# Shaping a helical minibinder against a GNAT acetyltransferase

This site asks a binder to cover exposed nonpolar side chains while accommodating charges of both signs. A helical stretch offers proline, methionine and tyrosine, with arginines in an adjoining loop, while a neighboring patch mixes leucine and proline with lysine and glutamate. The target is a GNAT-family acetyltransferase from Bacillales, possibly a single domain of the protein.

Target sequence: MDIKVLSECAELIPAIACIQQMEMRIPQNRNYQQAVAKFTQRSLNNNCLPLALVAIEDSLPVGSVSLIENELYSHSHLSPWVATLFVSSHYRGKGIGLRLMQEIELVASKSLGFKRLFLYTDSAAEYYRKINWQVVEVVKPQGRPESVLMSKQLI

Starting minibinder, 66 residues: RRRRTAKQERKIEELEEDLELLEEAVEQLEEKAKNSGANEEMKEIIKFLKRYVRKLRRKLRRLKRQ

Predicted structure:
């Protein structure tokens, strides 16, 4: 299993976007063309925001994670954000998600010089707590599941 | 005659959605391959996605029979 910067494998974006849409089912935001456009933007850089990492196993894109400048309009003063973490259901249980998180944290700290990262999740807070992310704020939007804003200090 | 729970119906819908996404991805990758040539990774991904489409179509047929 190798981890590549998306800029080095941008031809795979149609597959990456497909897998992202299948794994992160968001009916209200389901839009394949929009997903392709987002990954295209994240494919333009390897040394500044936005960027993405792709896990490759068996010659397939099996997971991804992104580092982006802004995530929530209400929190535009916070940056950068880890977003769009997914692993193909066929490749789960192999530590790929942890490896992607470790790599994006390393890129953020060592390559880009960030001291702190943010993320926003509605269902995975306990997972991120186990890898040393802390809850910063709990948000309960009207008619939506409880969500949390989390952060991590980088070494 | 088959009867479906809400859970089974949601699974069928998810498979149908996945098939639509996979078919769109195959189409876009094949178009890229025509326009600019395919490297070995792209060829392997197209092959895998097409096999996965067939697998999901079979699973969908089985679920609709239950």
């Amino acid at each position: 299993m190798d981890i590549k910067v998306l800029s080095e494998c941008a031809e795979l974006i149609p597959a990456i976007a497909c897998i992202q849409q299948m794994e992160m089912r968001i009916p209200q935001n389901r839009n394949y063309q929009q997903a392709v456009a987002k990954f295209t933007q994240r494919s333009l850089n390897n040394n500044c925001l936005p960027l993405a990492l792709v896990a490759i196993e068996d010659s397939l894109p099996v997971g991804s994670v992104s580092l982006i400048e802004n995530e929530l309009y209400s929190h535009s003063h916070l940056s950068p954000w880890v977003a769009t973490l997914f692993v193909s259901s066929h490749y789960r249980g192999k530590g790929i998600g942890l490896r992607l998180m470790q790599e994006i944290e390393l890129v953020a700290s060592k390559s880009l010089g960030f001291k702190r990262l943010f993320l926003y999740t509605d269902s995975a807070a306990e997972y991120y707590r186990k890898i040393n992310w802390q809850v910063v704020e709990v948000v309960k939007p009207q008619g939506r599941p409880e969500s949390v804003l989390m952060s991590k200090q980088l070494i | 005659r088959r009867r479906r729970t809400a859970k089974q119906e949601r699974k069928i819908e998810e498979l149908e959605e996945d098939l639509e996404l996979l078919e769109e991805a195959v189409e876009q990758l094949e178009e890229k391959a025509k326009n600019s040539g395919a490297n070995e990774e792209m060829k392997e991904i197209i092959k895998f996605l097409k096999r996965y489409v067939r697998k999901l179509r079979r699973k969908l047929r089985r679920l609709k029979r239950q």

All structures and binding effects described here come from computation, not from measurement. The binder's first helix runs along the target's Pro14, Met22, Arg25 and Tyr32, and its second meets the target's Lys4, Leu60, Pro61 and His90. Each candidate adds swaps to the best design so far and is compared with it.

## The first helix, from the arginine loop to Pro14

Is E14Q+E24F+K32S predicted to be a stronger binder than the starting design? No, far weaker. In the starting design, the binder's Glu14, Glu24 and Lys32 rest against the target's Arg25, Tyr32 and Pro14, respectively. The candidate has no reliable placement on the target. Removing an acid beside an arginine and shortening the side chain over a proline could both hurt, but neither is tested alone.

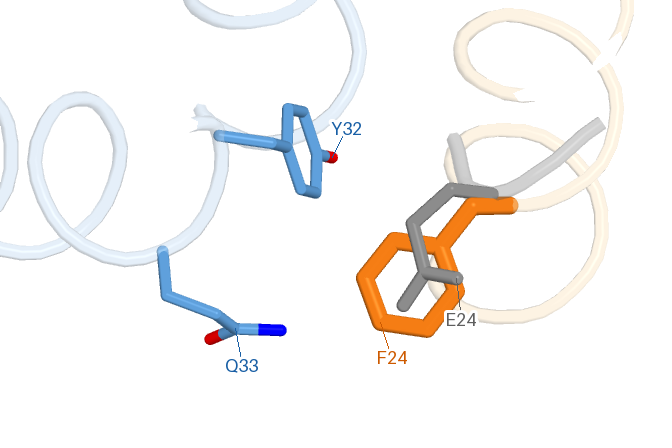
E24F is shown with the target's Tyr32 and Gln33, with the old side chain gray, the new one orange and target residues blue, as in all the close-ups. In every panel, a dashed line is a polar contact in that particular model; the text follows the consensus of the predictions, so the two can differ.

Is D18R+E24T+K32Q likely to make the binder stickier? No, likely much less sticky, and the model cannot settle on a bound arrangement. The binder's Asp18 normally lies against the target's Met22 and forms a salt bridge with Arg25. An arginine there would face a like charge, a plausible cause, although the contacts with the target's Tyr32 and Pro14 are disturbed too.

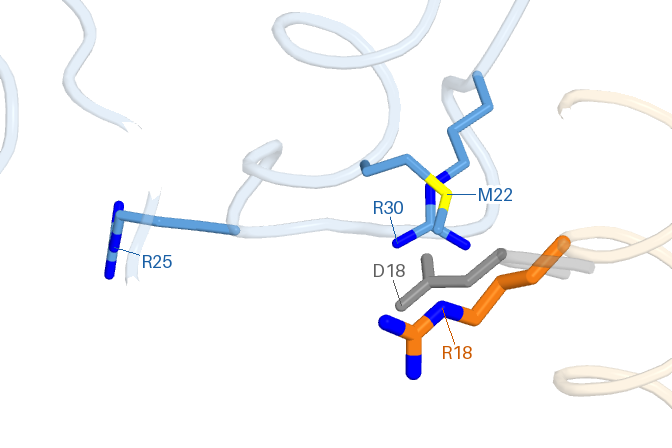
D18R is shown with the target's Met22, Arg25 and Arg30.

Is E14R+L21G+E24Y expected to lose affinity? Yes, a great deal, leaving no dependable pose. Arginine replaces the binder's acid beside the target's Arg25, tyrosine replaces the acid at Tyr32, and glycine removes the leucine covering Gln21 and Tyr32. Charge repulsion and a helix loosened by glycine are both reasonable suspects.

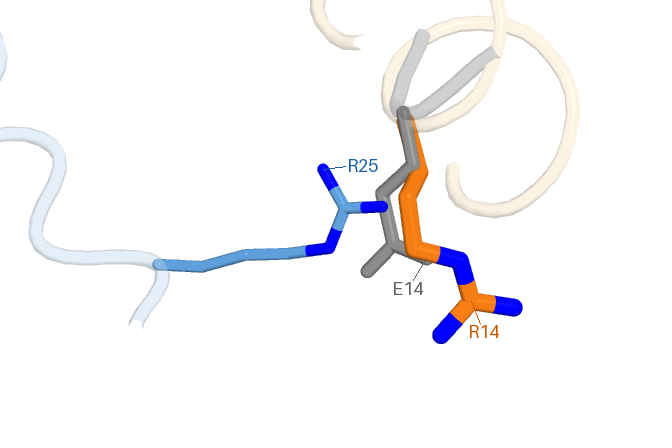
E14R is shown with the target's Arg25, with the variant laid onto the earlier design's pose.

Up, down, or flat: predicted binding after D18G? Down. The binder's Asp18 gives up its contact with the target's Met22 and its salt bridge to Arg25. The binder adopts a different pose, in which Gly18 only grazes the target's Leu60. This lone swap suggests that the aspartate helps hold the helix in position.

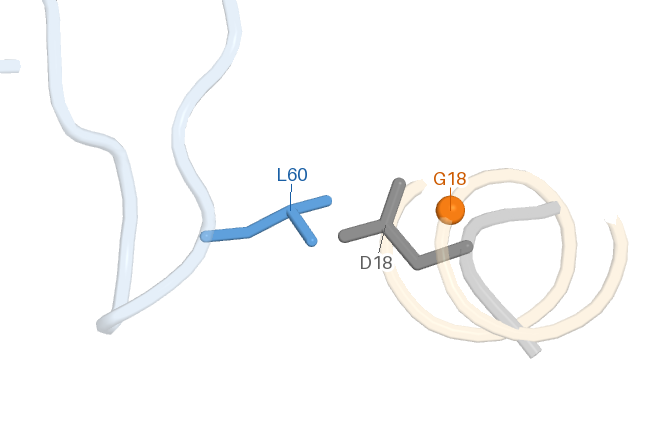
D18G is shown with the target's Leu60, with the old binder laid onto the new pose.

Does E14N+E24D give a stronger binder in the model? No, a far weaker one, with no trustworthy pose. Both swaps shorten a binder glutamate, one lying against the target's Arg25 and the other against Tyr32, and the first also removes a charge. Lost reach may matter, as may the poorer helix-forming tendency of asparagine and aspartate.

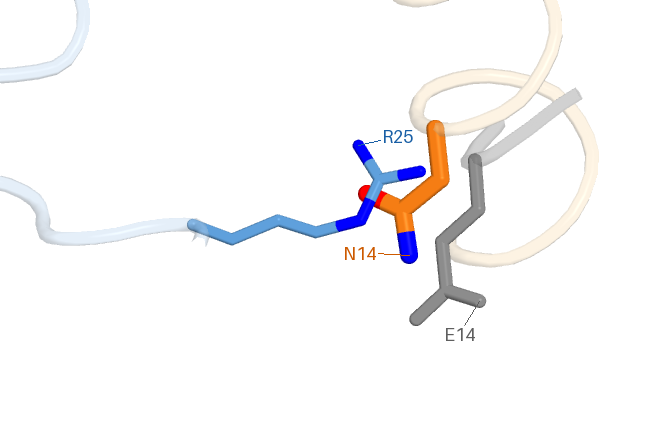
E14N is shown with the target's Arg25.

## The second helix and the Lys4 patch

Is E41D+F48L likely to make the binder stickier? No, likely far less sticky. The binder's Glu41 forms a salt bridge with the target's Lys4, close to the like charge of Glu11, whereas the shorter Asp41 holds no lasting contact. The binder's Phe48 sits against the target's Leu60, but Leu48 only brushes Leu60 and Asp58. Both positions loosen, so the loss cannot be assigned to either.

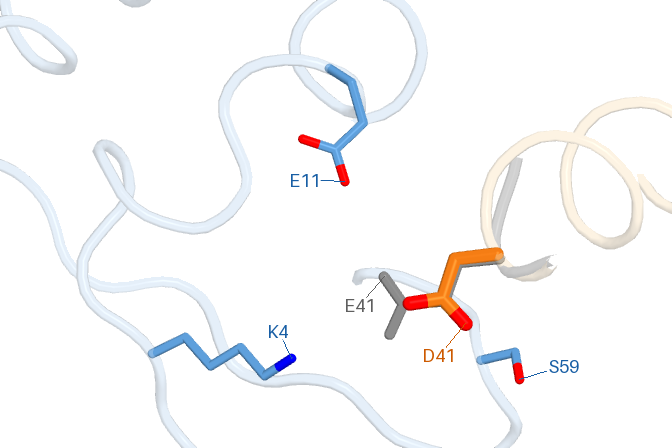
E41D is shown with the target's Lys4, Glu11 and Ser59.

Is L21K+K32R+E41W predicted to lose affinity? Yes, heavily, and its position on the target becomes uncertain. The swaps put a positive charge where the binder's Leu21 meets the target's Gln21 and Tyr32, a guanidinium group over Pro14, and a bulky ring in place of the acid paired with Lys4. Any of these could contribute. The starting design remains the best design so far.

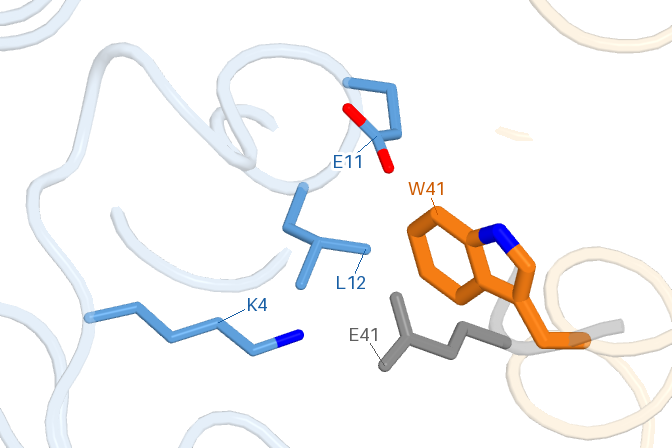
E41W is shown with the target's Lys4, Glu11 and Leu12, with the variant laid onto the earlier design's pose.

## Around the target's Tyr32, Arg30 and Pro14

Does modelled binding go up, go down or stay flat after E17T+Q28D? Up, and both swaps are carried forward. The binder's Asp28 keeps the contact that Gln28 makes with the target's Pro14, and also lies against Tyr32 and hydrogen bonds to it. A carboxylate is a good partner for a tyrosine hydroxyl, which may explain the gain. Meanwhile the binder's Thr17 only skims the target's Pro27 and Arg30, where Glu17 forms salt bridges with Arg25 and Arg30.

Other contacts shift as well. The binder's Ala25 reaches the target's Tyr32, its Glu14 moves from Arg25 to Pro27, its Asp18 lets go of Arg25, and its Asn39 loses a hydrogen bond to Glu11.

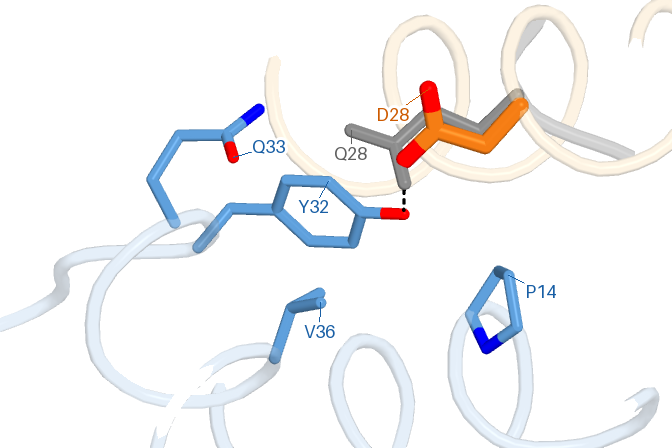
Q28D is shown with the target's Pro14, Tyr32, Gln33 and Val36.

Is D18A a stronger predicted binder than the best design so far? No, far weaker, with no convincing pose. At this stage the binder's Asp18 touches the target's Met22 and pairs with Arg30. Alanine suits a helix well, so the loss points to the missing carboxylate more than to backbone flexibility. That reading also fits the glycine and arginine variants.

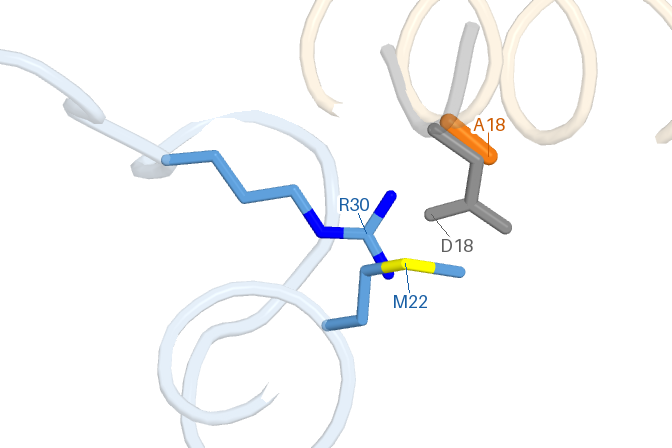
D18A is shown with the target's Met22 and Arg30.

Is K32I likely to make the binder stickier? Yes, likely stickier, and the swap is kept. Like the lysine before it, the binder's Ile32 rests on the target's Pro14. The partner is unchanged, so the benefit probably comes from covering the nonpolar proline ring with a hydrocarbon side chain. The polar serine, glutamine and arginine tried here all belong to poorer candidates, though never on their own.

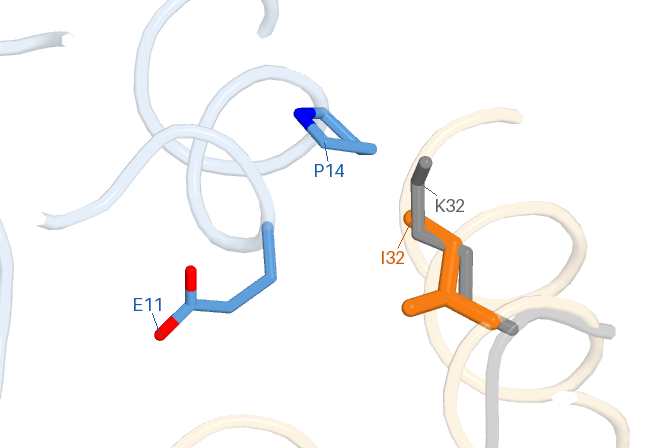
K32I is shown with the target's Glu11 and Pro14.

## Across both helices

Does L21N+E44K+Y52E lose affinity in the prediction? No, it gains affinity and becomes the best design so far. The binder's Leu21 touches the target's Gln21, Met22 and Tyr32, while Asn21 keeps only Tyr32. Its Lys44 reaches the target's Ser59, where Glu44 has no stable partner, and its Glu52 preserves the hydrogen bond from Tyr52 to the target's His90.

Elsewhere, the binder's Asp18 regains the target's Arg25, its Glu24 hydrogen bonds to Gln33 and its Leu49 meets Ala15, while its Leu22 leaves Cys18. Lysine may suit the nearby target Asp58 better than glutamate does, but no single swap can take the credit.

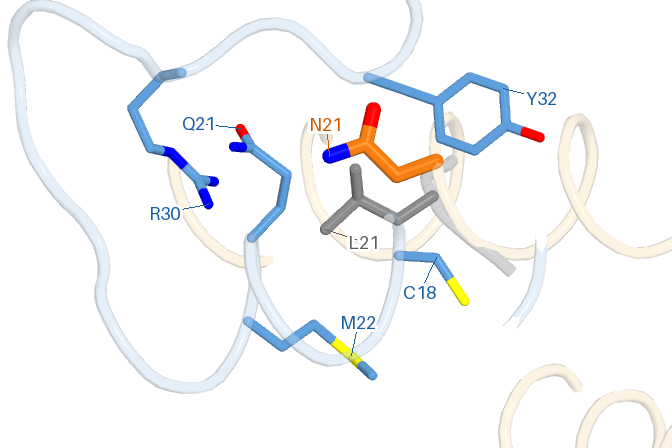
L21N is shown with the target's Cys18, Gln21, Met22, Arg30 and Tyr32.

Up, down, or flat: expected binding after E24K+K43R+I45T? Up, and all three swaps stay. The binder's Lys24 remains against the target's Tyr32 but lacks the hydrogen bond that Glu24 makes to Gln33. Its Thr45 keeps only the target's Pro61, where Ile45 also touches Leu12 and Leu60. Position 43 has no steady partner before or after.

These local changes do not explain the gain. The binder may sit better overall, since its Asn39 again hydrogen bonds to the target's Glu11 and its Glu41 again pairs with Lys4, albeit near Glu11's like charge.

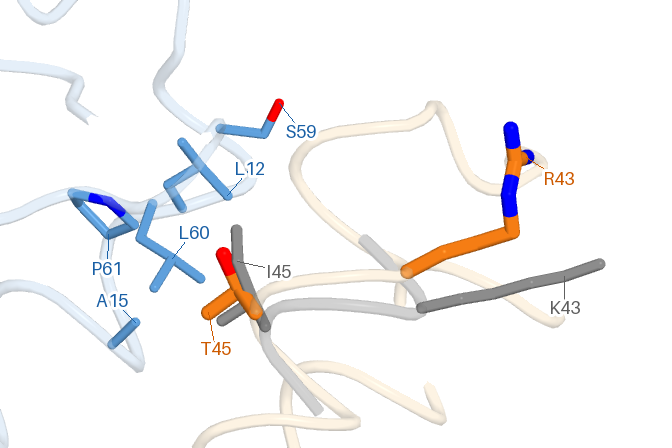
I45T and K43R are shown with the target's Leu12, Ala15, Ser59, Leu60 and Pro61.

## The Lys4 patch, the Met22 surface and the binder's N-terminus

Is E41T predicted to bind more strongly than the best design so far? No, about equally, so it is not adopted. The binder's Thr41 keeps the glutamate's contacts with the target's Leu12 and Ser59, but sheds both the salt bridge to Lys4 and the unfavorable closeness to Glu11. Those effects may cancel. The binder's Ile32 also reaches the target's Glu11, while its Asn39 loses the hydrogen bond there.

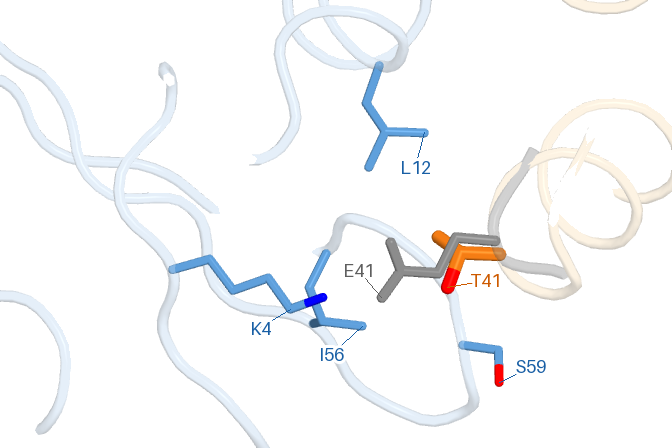
E41T is shown with the target's Lys4, Leu12, Ile56 and Ser59.

Is T5P likely to make the binder stickier? No, binding is likely unchanged, and Thr5 stays. This position lies in the binder's N-terminal loop, where neither residue holds a contact with the target. Proline's backbone restriction seems to matter little there.

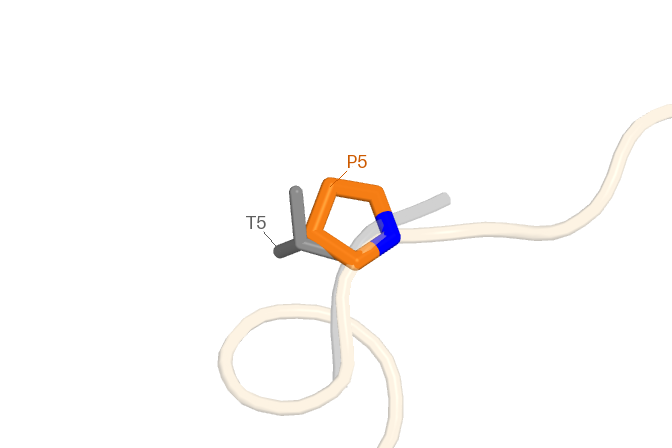
T5P is shown with no target residue near enough to draw.

Is L22F expected to lose affinity? No, affinity is preserved, though without a gain the swap is left out. The binder's Leu22 touches the target's Met22, and the larger Phe22 adds Cys18 and Ile19. The binder's Glu52 also settles against the target's His90, while its Glu41 slips off Leu12. This nonpolar surface appears to have room for a ring without rewarding it.

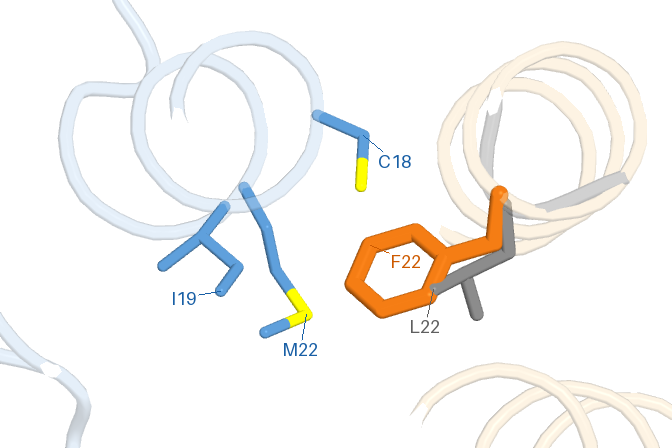
L22F is shown with the target's Cys18, Ile19 and Met22.

Does computed binding rise, fall or stay flat after E41T+M42L? It stays flat, and neither swap is kept. The binder's Thr41 again retains the target's Leu12 and Ser59 while dropping the charge interactions. Its Leu42 makes only glancing contact with the target's Glu11 and Leu12, where Met42 lies against Glu11, and its Ile32 picks up Glu11. Since E41T alone is also neutral, the methionine seems replaceable here.

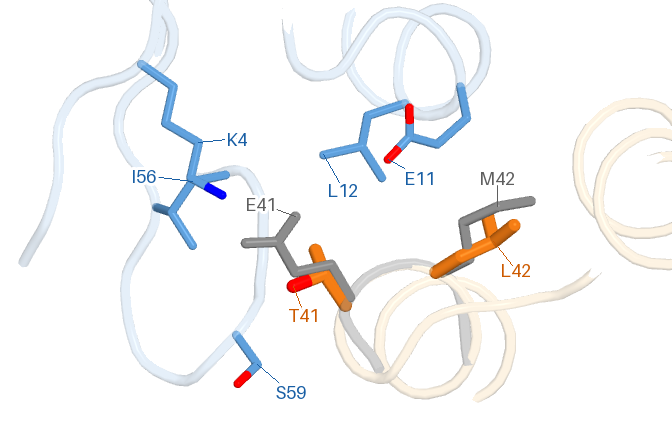
E41T and M42L are shown with the target's Lys4, Glu11, Leu12, Ile56 and Ser59.

Is R3N a stronger binder by prediction? No, it is roughly equivalent, and Arg3 stays. Neither side chain in this binder loop has a lasting target partner, which probably explains why removing the charge does so little.

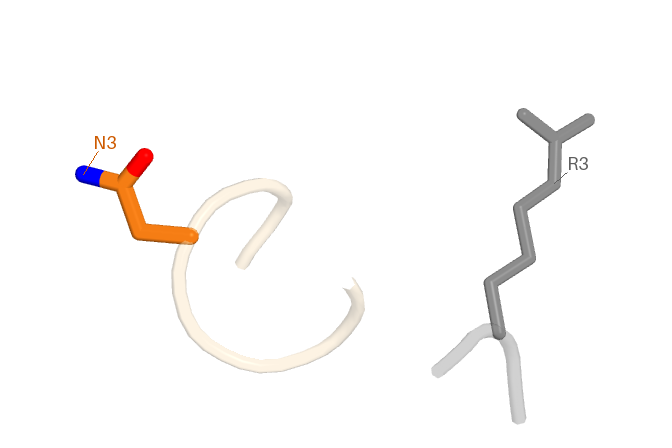
R3N is shown with the old binder laid onto the new pose and no target residue near enough to draw.

## What the target wants from a binder

The best design overall carries E17T+L21N+E24K+Q28D+K32I+K43R+E44K+I45T+Y52E. It is predicted to bind far better than the starting design, with a confidently modelled interface.

Its sequence: RRRRTAKQERKIEELETDLENLEKAVEDLEEIAKNSGANEEMRKTIKFLKREVRKLRRKLRRLKRQ

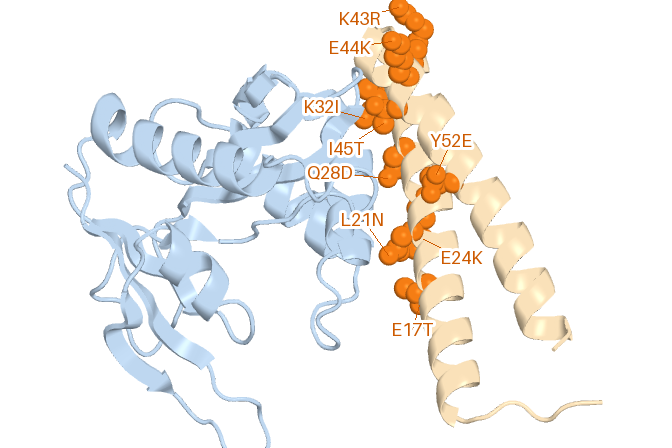
The whole final complex is shown with the target pale blue, the binder pale orange and the side chains that differ from the start as orange spheres.

The predictions most clearly favor an aspartate at binder position 18, against the target's Met22 and paired with Arg25 and Arg30, and a nonpolar isoleucine at position 32 over Pro14. Single swaps support both. With less certainty, they favor a hydrogen-bond acceptor at position 28 for the target's Tyr32, which the binder's Asn21, Lys24 and Ala25 also surround. Position 22 takes either leucine or phenylalanine against the target's Met22.

On the second helix, the favored design places Lys44 at the target's Ser59, Thr45 at Pro61, Phe48 at Leu60 and His90, Leu49 at Ala15 and Cys18, and Glu52 in a hydrogen bond with His90. None of these is tested alone. Binder position 41 accepts glutamate or threonine, and the swaps at positions 3 and 5 make little difference.

Above all, the predictions argue against removing the acid at binder position 18. They also counsel caution about replacing the binder's Glu14, shrinking its Phe48 or adding positive charge beside the target's arginines, although those changes appear only in combinations.